# A nanobody against ribosomal protein uL29

The target is large ribosomal subunit protein uL29 from Bacteroidota.

Target sequence: MKYADIKTLPNKELVERYKEEKKRLTKMRFQNTVAQIENPHKMKEARKDVARMLTELNSRRQEAEMNAIERKINQSQEN

Starting nanobody, numbered sequentially: QVQLQESGGGLVQAGGSLRLSCAASGNFSVNNSMGWYRQAPGKEREFVAAIKRNGSTEYADSVKGRFTISRDNAKNTVYLQMNSLKPEDTAVYYCASIISSYWGQGTQVTVSS

Here is the predicted structure of the unmutated complex.
């Protein structure tokens, strides 16, 4: 999954995709503990996708916090 | 409910231009990550353009150089300027809050040859 595609998803969809990739990565880690993964490249790509999604989600969380602060300031000035 | 209202759609000839507007209610600010998406009949919804709080923009490859997303915080409105329109741009266009995942009702854009 390309990073540009991650940026295009609305937050609800990105959260669901992140949860799905986390589950997939956890399953692959368990399989690697009890048996070799036939394609280690898939595990590396899954880790990269999870990291990219978390980076974007954290950026969006910071933006949401700034928006909330701004709304409180504007509401106080309206009075 | 989310109160995003698209407008500016209509019928236009190929090569023409349209400007879409997305007005938000007073309790929902467009000064966050906002996007335009479109859905043609029988196709999946696809990304068109986004603008982040810091003003940086992203565009789908199919619209780069022809479409421009912009924002007017004073009017609490996001715009999509669509130039050099093609028949394949025909779709219902939706405005969305990327952070809150809220959607407008959509406005029809039809491009005739």
């Amino acid at each position: 999954m390309k990073y540009a595609d991650i940026k295009t998803l609305p937050n609800k969809e990105l959260v669901e995709r992140y949860k799905e990739e986390k589950k997939r990565l956890t399953k692959m880690r368990f399989q690697n503990t009890v048996a070799q993964i036939e394609n280690p490249h898939k595990m590396k790509e899954a880790r990269k996708d999870v990291a990219r999604m978390l980076t974007e989600l954290n950026s969006r969380r910071q933006e949401a916090e700034m928006n909330a602060i701004e709304r409180k300031i504007n509401q106080s000035q309206e009075n | 409910q989310v109160q995003l209202q698209e407008s500016g759609g209509g019928l236009v000839q190929a090569g023409g231009s349209l400007r879409l507007s997305c007005a938000a209610s007073g309790n929902f600010s467009v000064n966050n990550s906002m996007g335009w998406y479109r859905q043609a009949p029988g196709k999946e919804r696809e990304f068109v353009a986004a603008i982040k709080r810091n003003g940086s923009t992203e565009y789908a490859d199919s619209v780069k150089g022809r479409f421009t997303i912009s924002r007017d915080n004073a009017k609490n409105t996001v715009y999509l300027q669509m130039n050099s329109l093609k028949p394949e741009d025909t779709a219902v266009y939706y405005c969305a809050s990327i952070i809150s995942s809220y959607w407008g009702q959509g406005t029809q854009v039809t491009v005739s040859s």

All structures and binding changes described here come from computational prediction, not from experiment.

## The loops facing the target's Glu63 and Asn67

The first design replaces Asn32 in CDR1 with threonine and is predicted to strengthen binding. The asparagine only grazes target Glu63 and Asn67, whereas threonine hydrogen-bonds to both, probably because its short side chain holds a hydroxyl in a suitable place. Binder Ile99 also gains contact with target Ala64. This design becomes the current lead.

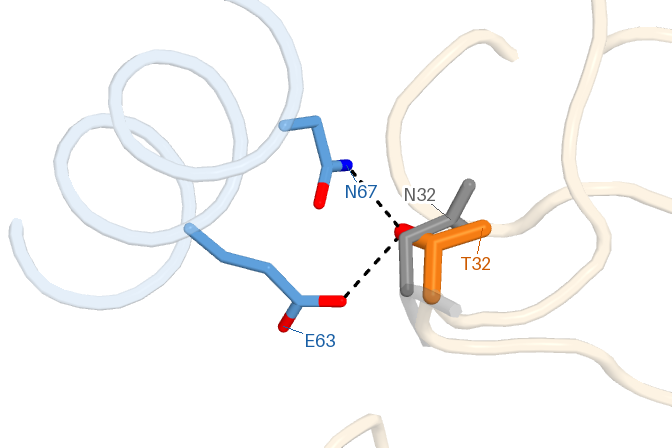
Asn32Thr beside target Glu63 and Asn67, with the old side chain gray, the new one orange and target residues blue. The close-ups each come from a single predicted structure, whose polar contacts are dashed; only those that persist from model to model count as bonds in the text.

Combining Asn31Ile (CDR1), Arg53Tyr (CDR2) and Ser101Leu (CDR3) is predicted to be severely damaging, and no reliable complex emerges. Tyrosine cannot reproduce Arg53's salt bridge to target Glu70, nor leucine Ser101's hydrogen bonds to the backbone of target Asn11 and Lys12. Either loss could matter, but no single replacement can be blamed.

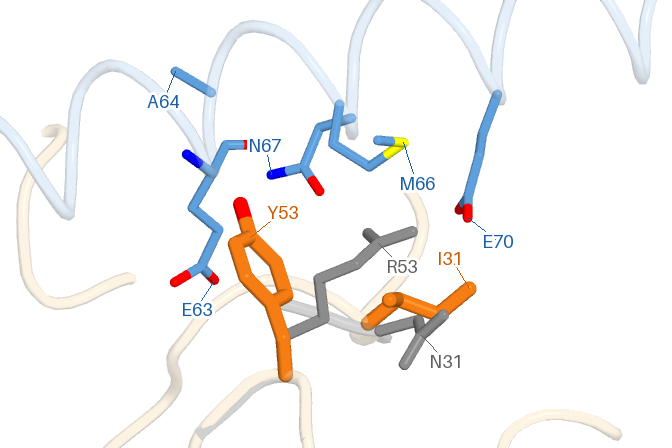
Arg53Tyr and Asn31Ile, overlaid on the earlier pose, near target Glu63, Asn67 and Glu70.

Ser100Asp, in CDR3, is expected to enhance affinity and joins the lead. Neither side chain keeps a steady contact with the target here, so the contacts do not explain the gain.

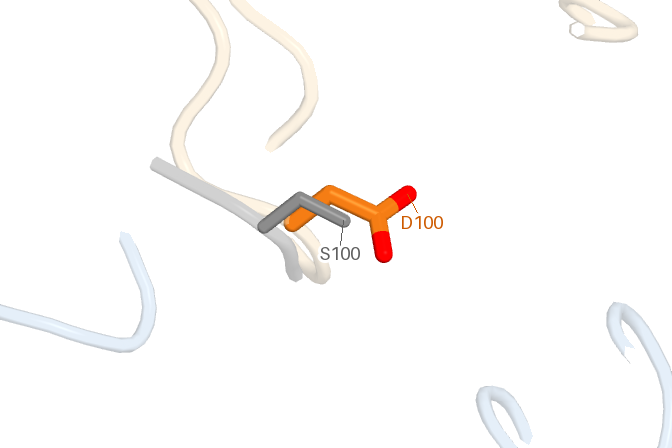
Ser100Asp, with no target residue close enough to draw.

## CDR2, CDR1 and the target's helices

Lys52Phe, in CDR2, is predicted to weaken binding greatly. Lys52 sits near target Lys7, so removing one of two like charges might seem helpful. Yet the variant cannot be placed confidently on the target, and the cause is unclear.

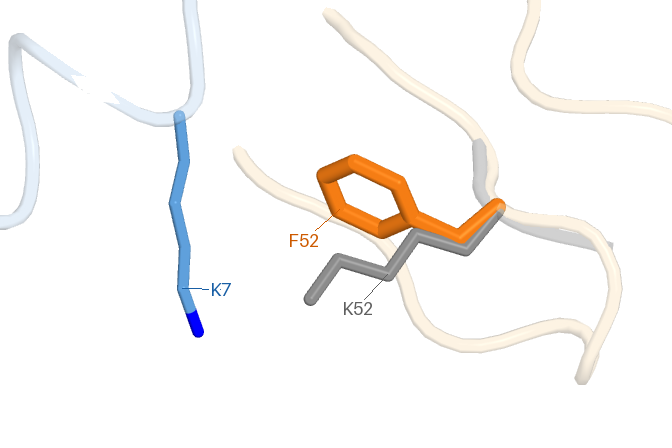
Lys52Phe, overlaid on the earlier pose, beside target Lys7.

Reverting Thr32 to asparagine alongside Glu58Trp in CDR2 is predicted to impair binding. Tryptophan rests against target Lys7, where Glu58 has no stable contact in the lead. Asn32, however, hydrogen-bonds to target Asn67 but not Glu63. That loss fits the earlier benefit of threonine, although tryptophan's own effect is unknown.

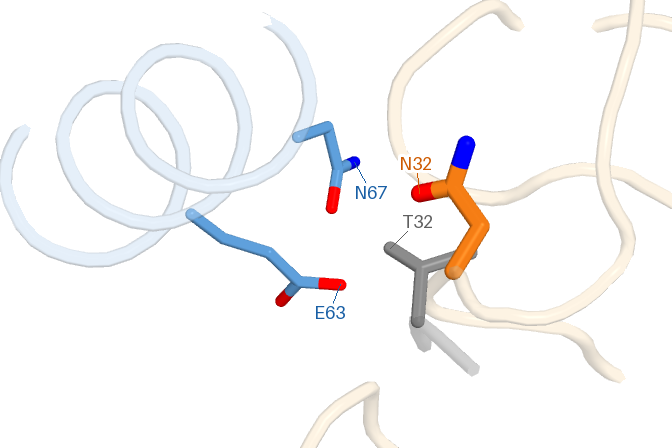
Thr32Asn beside target Glu63 and Asn67.

The pair Asn27Tyr (CDR1) and Ser101Arg (CDR3) is expected to reduce affinity sharply. Asn27 lies against target Arg71 in the lead, and the variant has no dependable pose. Both new side chains are larger, and arginine brings positive charge toward target Lys12, so crowding or repulsion may contribute.

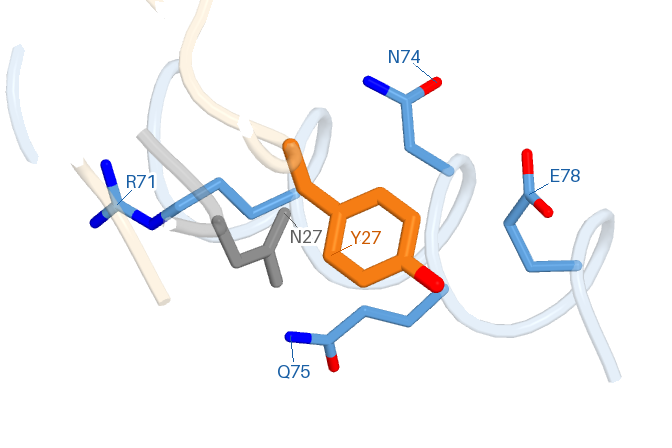
Asn27Tyr near target Arg71, Asn74, Gln75 and Glu78.

Ser33Pro, in CDR1, is predicted to be deleterious. Serine hydrogen-bonds to target Glu63 through both its backbone and its side chain. Proline has neither a backbone NH nor a hydroxyl and merely leans on the glutamate, which probably explains the decline. Binder Arg53 also loses its packing against that residue, and the lead keeps serine.

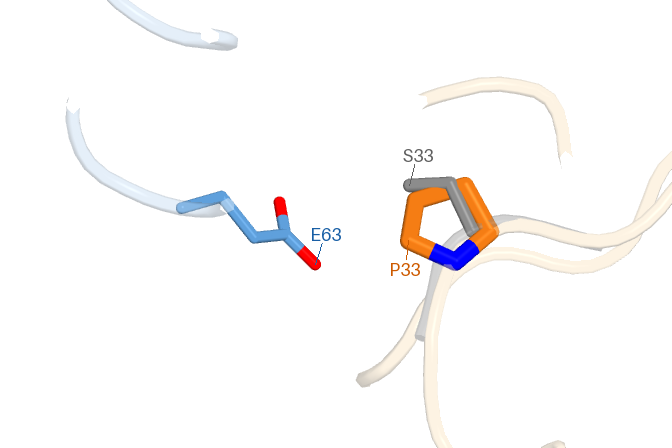
Ser33Pro beside target Glu63.

## CDR3 and the surface around the target's Pro10

Ser101Tyr is predicted to be neutral and is not adopted. Serine's bonds to the target backbone give way to packing against target Pro10, Lys12 and Glu13, plus a hydrogen bond to Glu13. Binder Lys52 and Glu58 also gain salt bridges to target Glu56 and Lys7, respectively. A large residue can thus fit at 101, but added contacts need not bring a net gain.

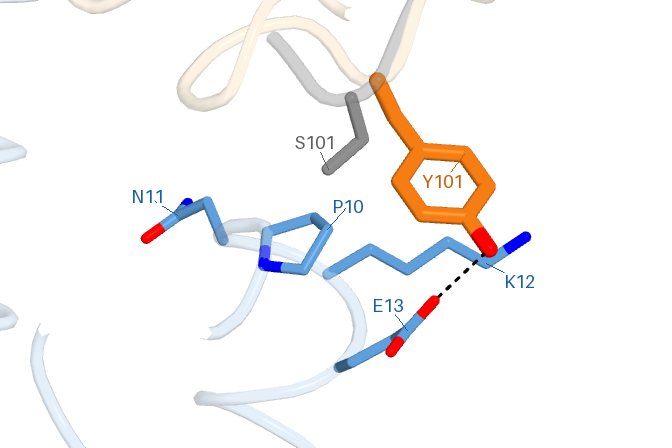
Ser101Tyr beside target Pro10, Asn11, Lys12 and Glu13.

For Ile99Trp, in CDR3, the prediction is a major weakening of binding. Isoleucine nestles against target Arg60, Glu63 and Ala64, while the tryptophan variant finds no convincing placement. The indole ring is probably too bulky for this patch of helix.

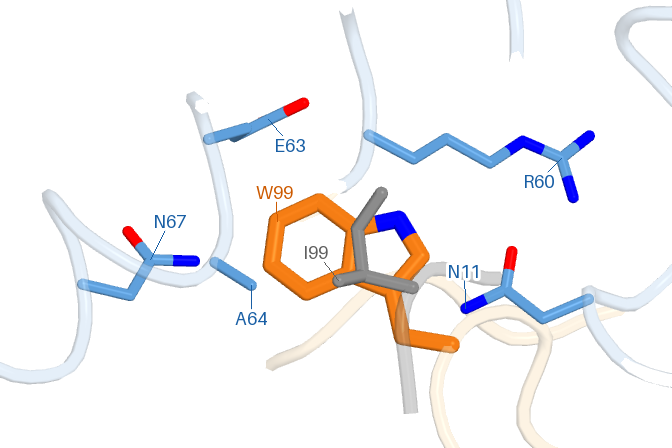
Ile99Trp near target Arg60, Glu63 and Ala64.

Together, Lys52Phe, Glu58Arg and Ser101Asp are predicted to improve binding, and all three enter the lead. Phe52 packs against target Lys7, and Arg58 reaches target Ala4 and Thr8. Asp101 keeps serine's bonds to the backbone of target Asn11 and Lys12 while adding packing against both. Lys52Phe alone fares badly, so its effect apparently depends on its partners. One possibility is that Arg58 restores positive charge that CDR2 otherwise loses.

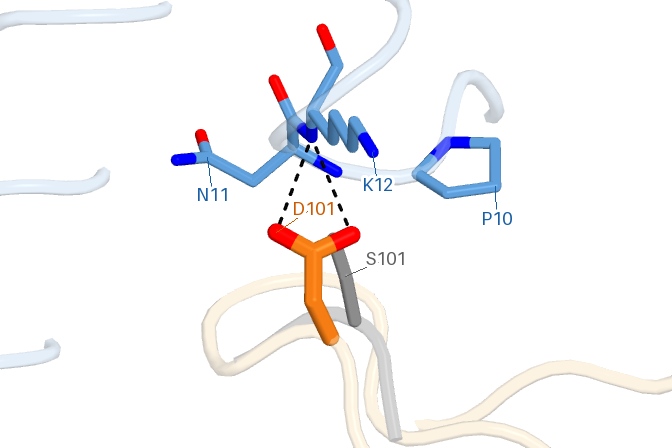
Ser101Asp beside target Pro10, Asn11 and Lys12.

A design with Asn27Lys, Phe52Leu and Ile99Val is predicted to be tolerated, leaving the lead unchanged. Lys27 extends its contacts from target Arg71 to Asn74 and Gln75, with a backbone hydrogen bond to Asn74. Meanwhile, Leu52 hardly reaches target Lys7, Val99 loses target Ala64, and binder Arg58 loses target Ala4. Gains and losses may cancel.

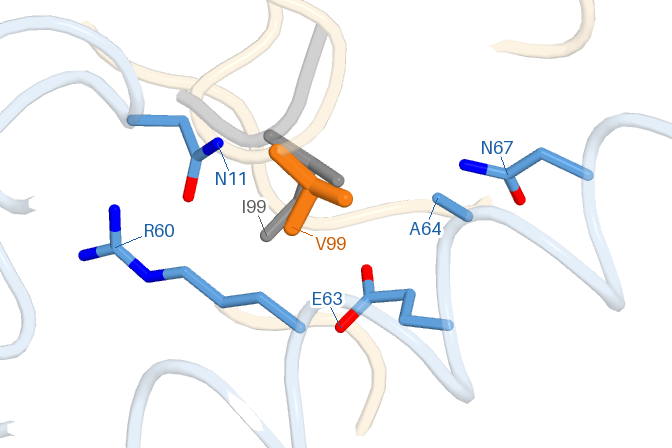
Ile99Val near target Arg60, Glu63 and Ala64.

Ile98Thr, in CDR3, is expected to reduce affinity. The main-chain hydrogen bond with target Asn11 survives, but binder Asp101 stops packing against target Lys12. The larger, nonpolar isoleucine may help seat the loop, and it stays in the lead.

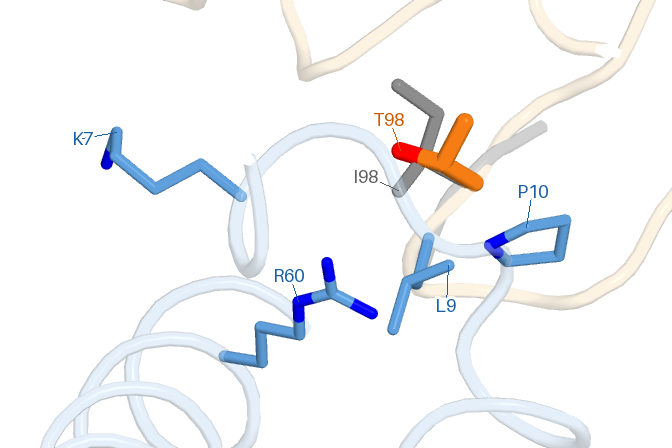
Ile98Thr near target Lys7, Leu9, Pro10 and Arg60.

## The edges of the binding surface

Asn27Glu, Ser33His and Asp101Tyr together are predicted to be highly deleterious, with no trustworthy pose. Histidine is a plausible culprit, since it replaces the small serine that bonds twice to target Glu63, and tyrosine at 101 is tolerated in an earlier lead. The three effects cannot be separated, however.

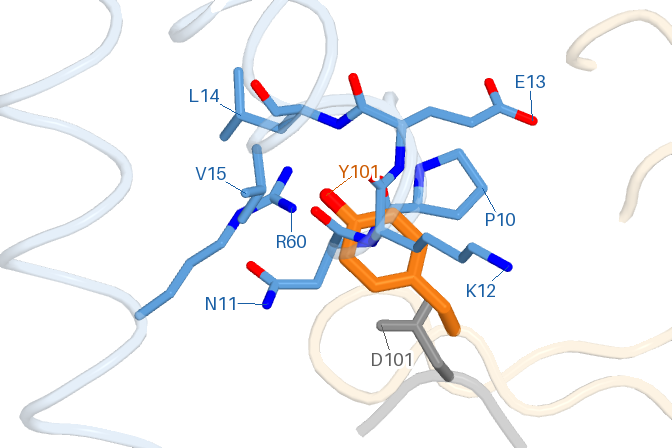
Asp101Tyr, overlaid on the earlier pose, near target Pro10, Asn11, Lys12 and Glu13.

Changing CDR2 with Phe52Tyr, Arg53Asn and Arg58Thr is predicted to be neutral, and the lead stands. Tyr52 keeps the packing on target Lys7 and adds a hydrogen bond to its backbone. Asn53 still touches target Glu63 but gives up the bonds to Asn67 and Glu70, and Thr58 only brushes target Thr8. Neither arginine is indispensable in this setting, perhaps because tyrosine compensates.

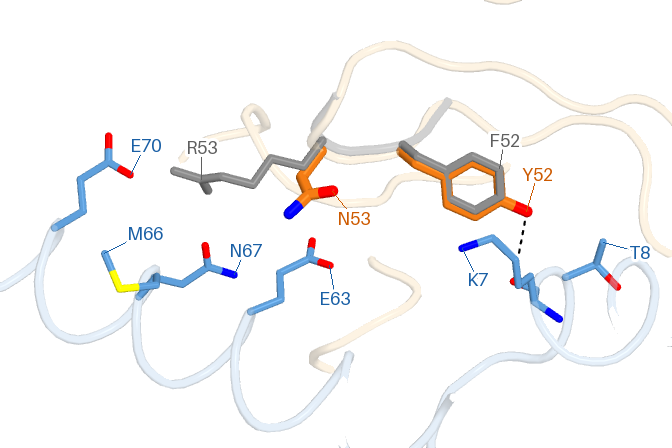
Arg53Asn and Phe52Tyr near target Lys7, Glu63, Asn67 and Glu70.

Phe28Tyr (CDR1) with Asp101Gly is predicted to be advantageous, and both are carried forward. Tyr28 touches target Asn67 and Arg71 only lightly, and Gly101 has no lasting target contact. The gains appear elsewhere: binder Val2 packs against target Arg71, while the backbones of binder Gly26 and Asn27 hydrogen-bond to target Arg71 and Asn74, respectively. The nanobody may settle closer to this helix, though neither replacement can be credited alone.

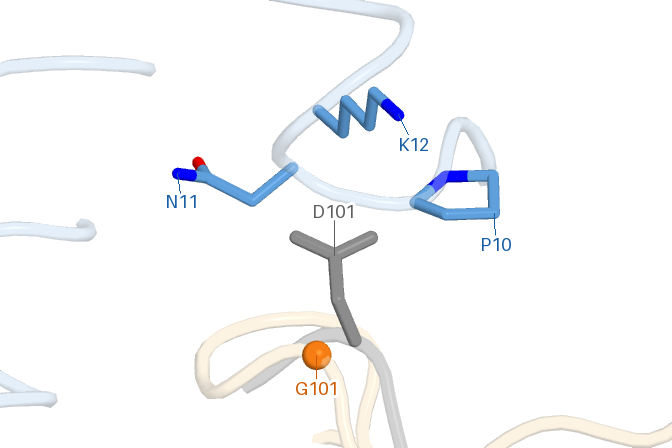
Asp101Gly beside target Pro10, Asn11 and Lys12.

Asn27Gln with Arg53Leu is predicted to impair binding severely. Gln27 loses asparagine's backbone bond to target Asn74 and its packing on Asn74 and Gln75. Leu53 keeps contact with target Glu63 but loses Met66 and the Glu70 salt bridge. Binder Val2 and Gly26 also let go of target Arg71, and Ile99 of target Ala64, suggesting that this whole side of the interface loosens.

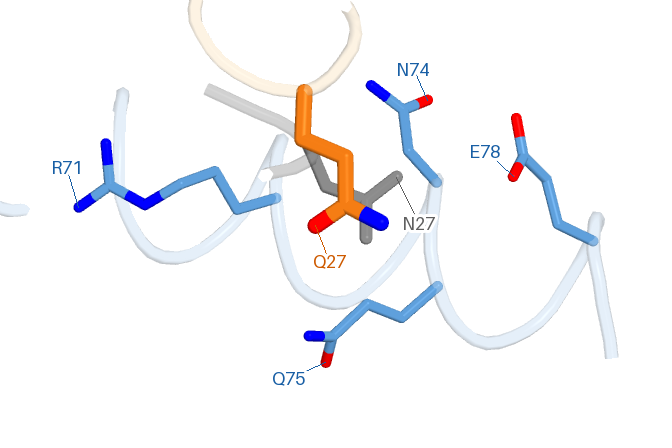
Asn27Gln near target Arg71, Asn74, Gln75 and Glu78.

## The complete interface

The best design carries Phe28Tyr, Asn32Thr, Lys52Phe, Glu58Arg, Ser100Asp and Ser101Gly. It is predicted to bind far more strongly than the starting nanobody, with a confidently modelled interface.

Its sequence: QVQLQESGGGLVQAGGSLRLSCAASGNYSVNTSMGWYRQAPGKEREFVAAIFRNGSTRYADSVKGRFTISRDNAKNTVYLQMNSLKPEDTAVYYCASIIDGYWGQGTQVTVSS

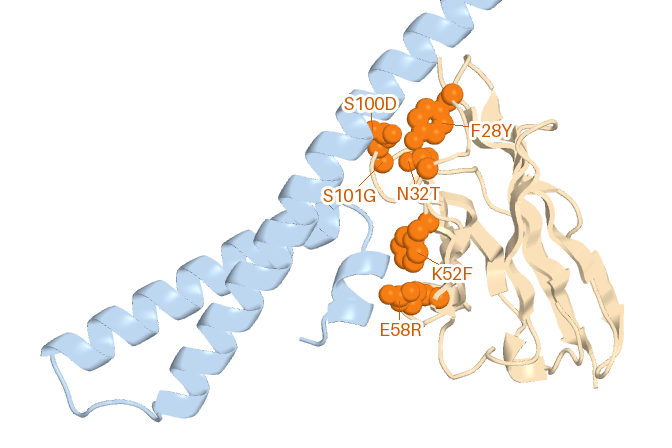
The final complex, with the target pale blue, the binder pale orange and side chains that differ from the start shown as orange spheres.

Around target Glu63 and Asn67, the predictions favor small hydrogen-bonding side chains, supplied by binder Thr32 and Ser33. Binder Asp100 also bonds to target Asn67 in this complex. Position 99 suits a compact aliphatic residue against target Arg60, Glu63 and Ala64. Farther along the helix, binder Arg53 pairs with target Glu70, while binder Val2, Gly26 and Asn27 hold target Arg71, Asn74 and Gln75.

Near the target's N-terminus, the predictions favor an aromatic residue at 52 against target Lys7, in combination with changes at 58 and 101. Binder Ile98 bonds through its backbone to target Asn11 and is preferred over threonine. The untested framework residues Tyr37, Phe47 and Trp103 cover target Thr8 and Pro10, and binder Arg45 pairs with target Glu13. Position 101 needs no side-chain contact.

The predictions argue against tryptophan at 99, proline at 33, Lys52Phe on its own, and giving up the contacts at 27 and 53 together.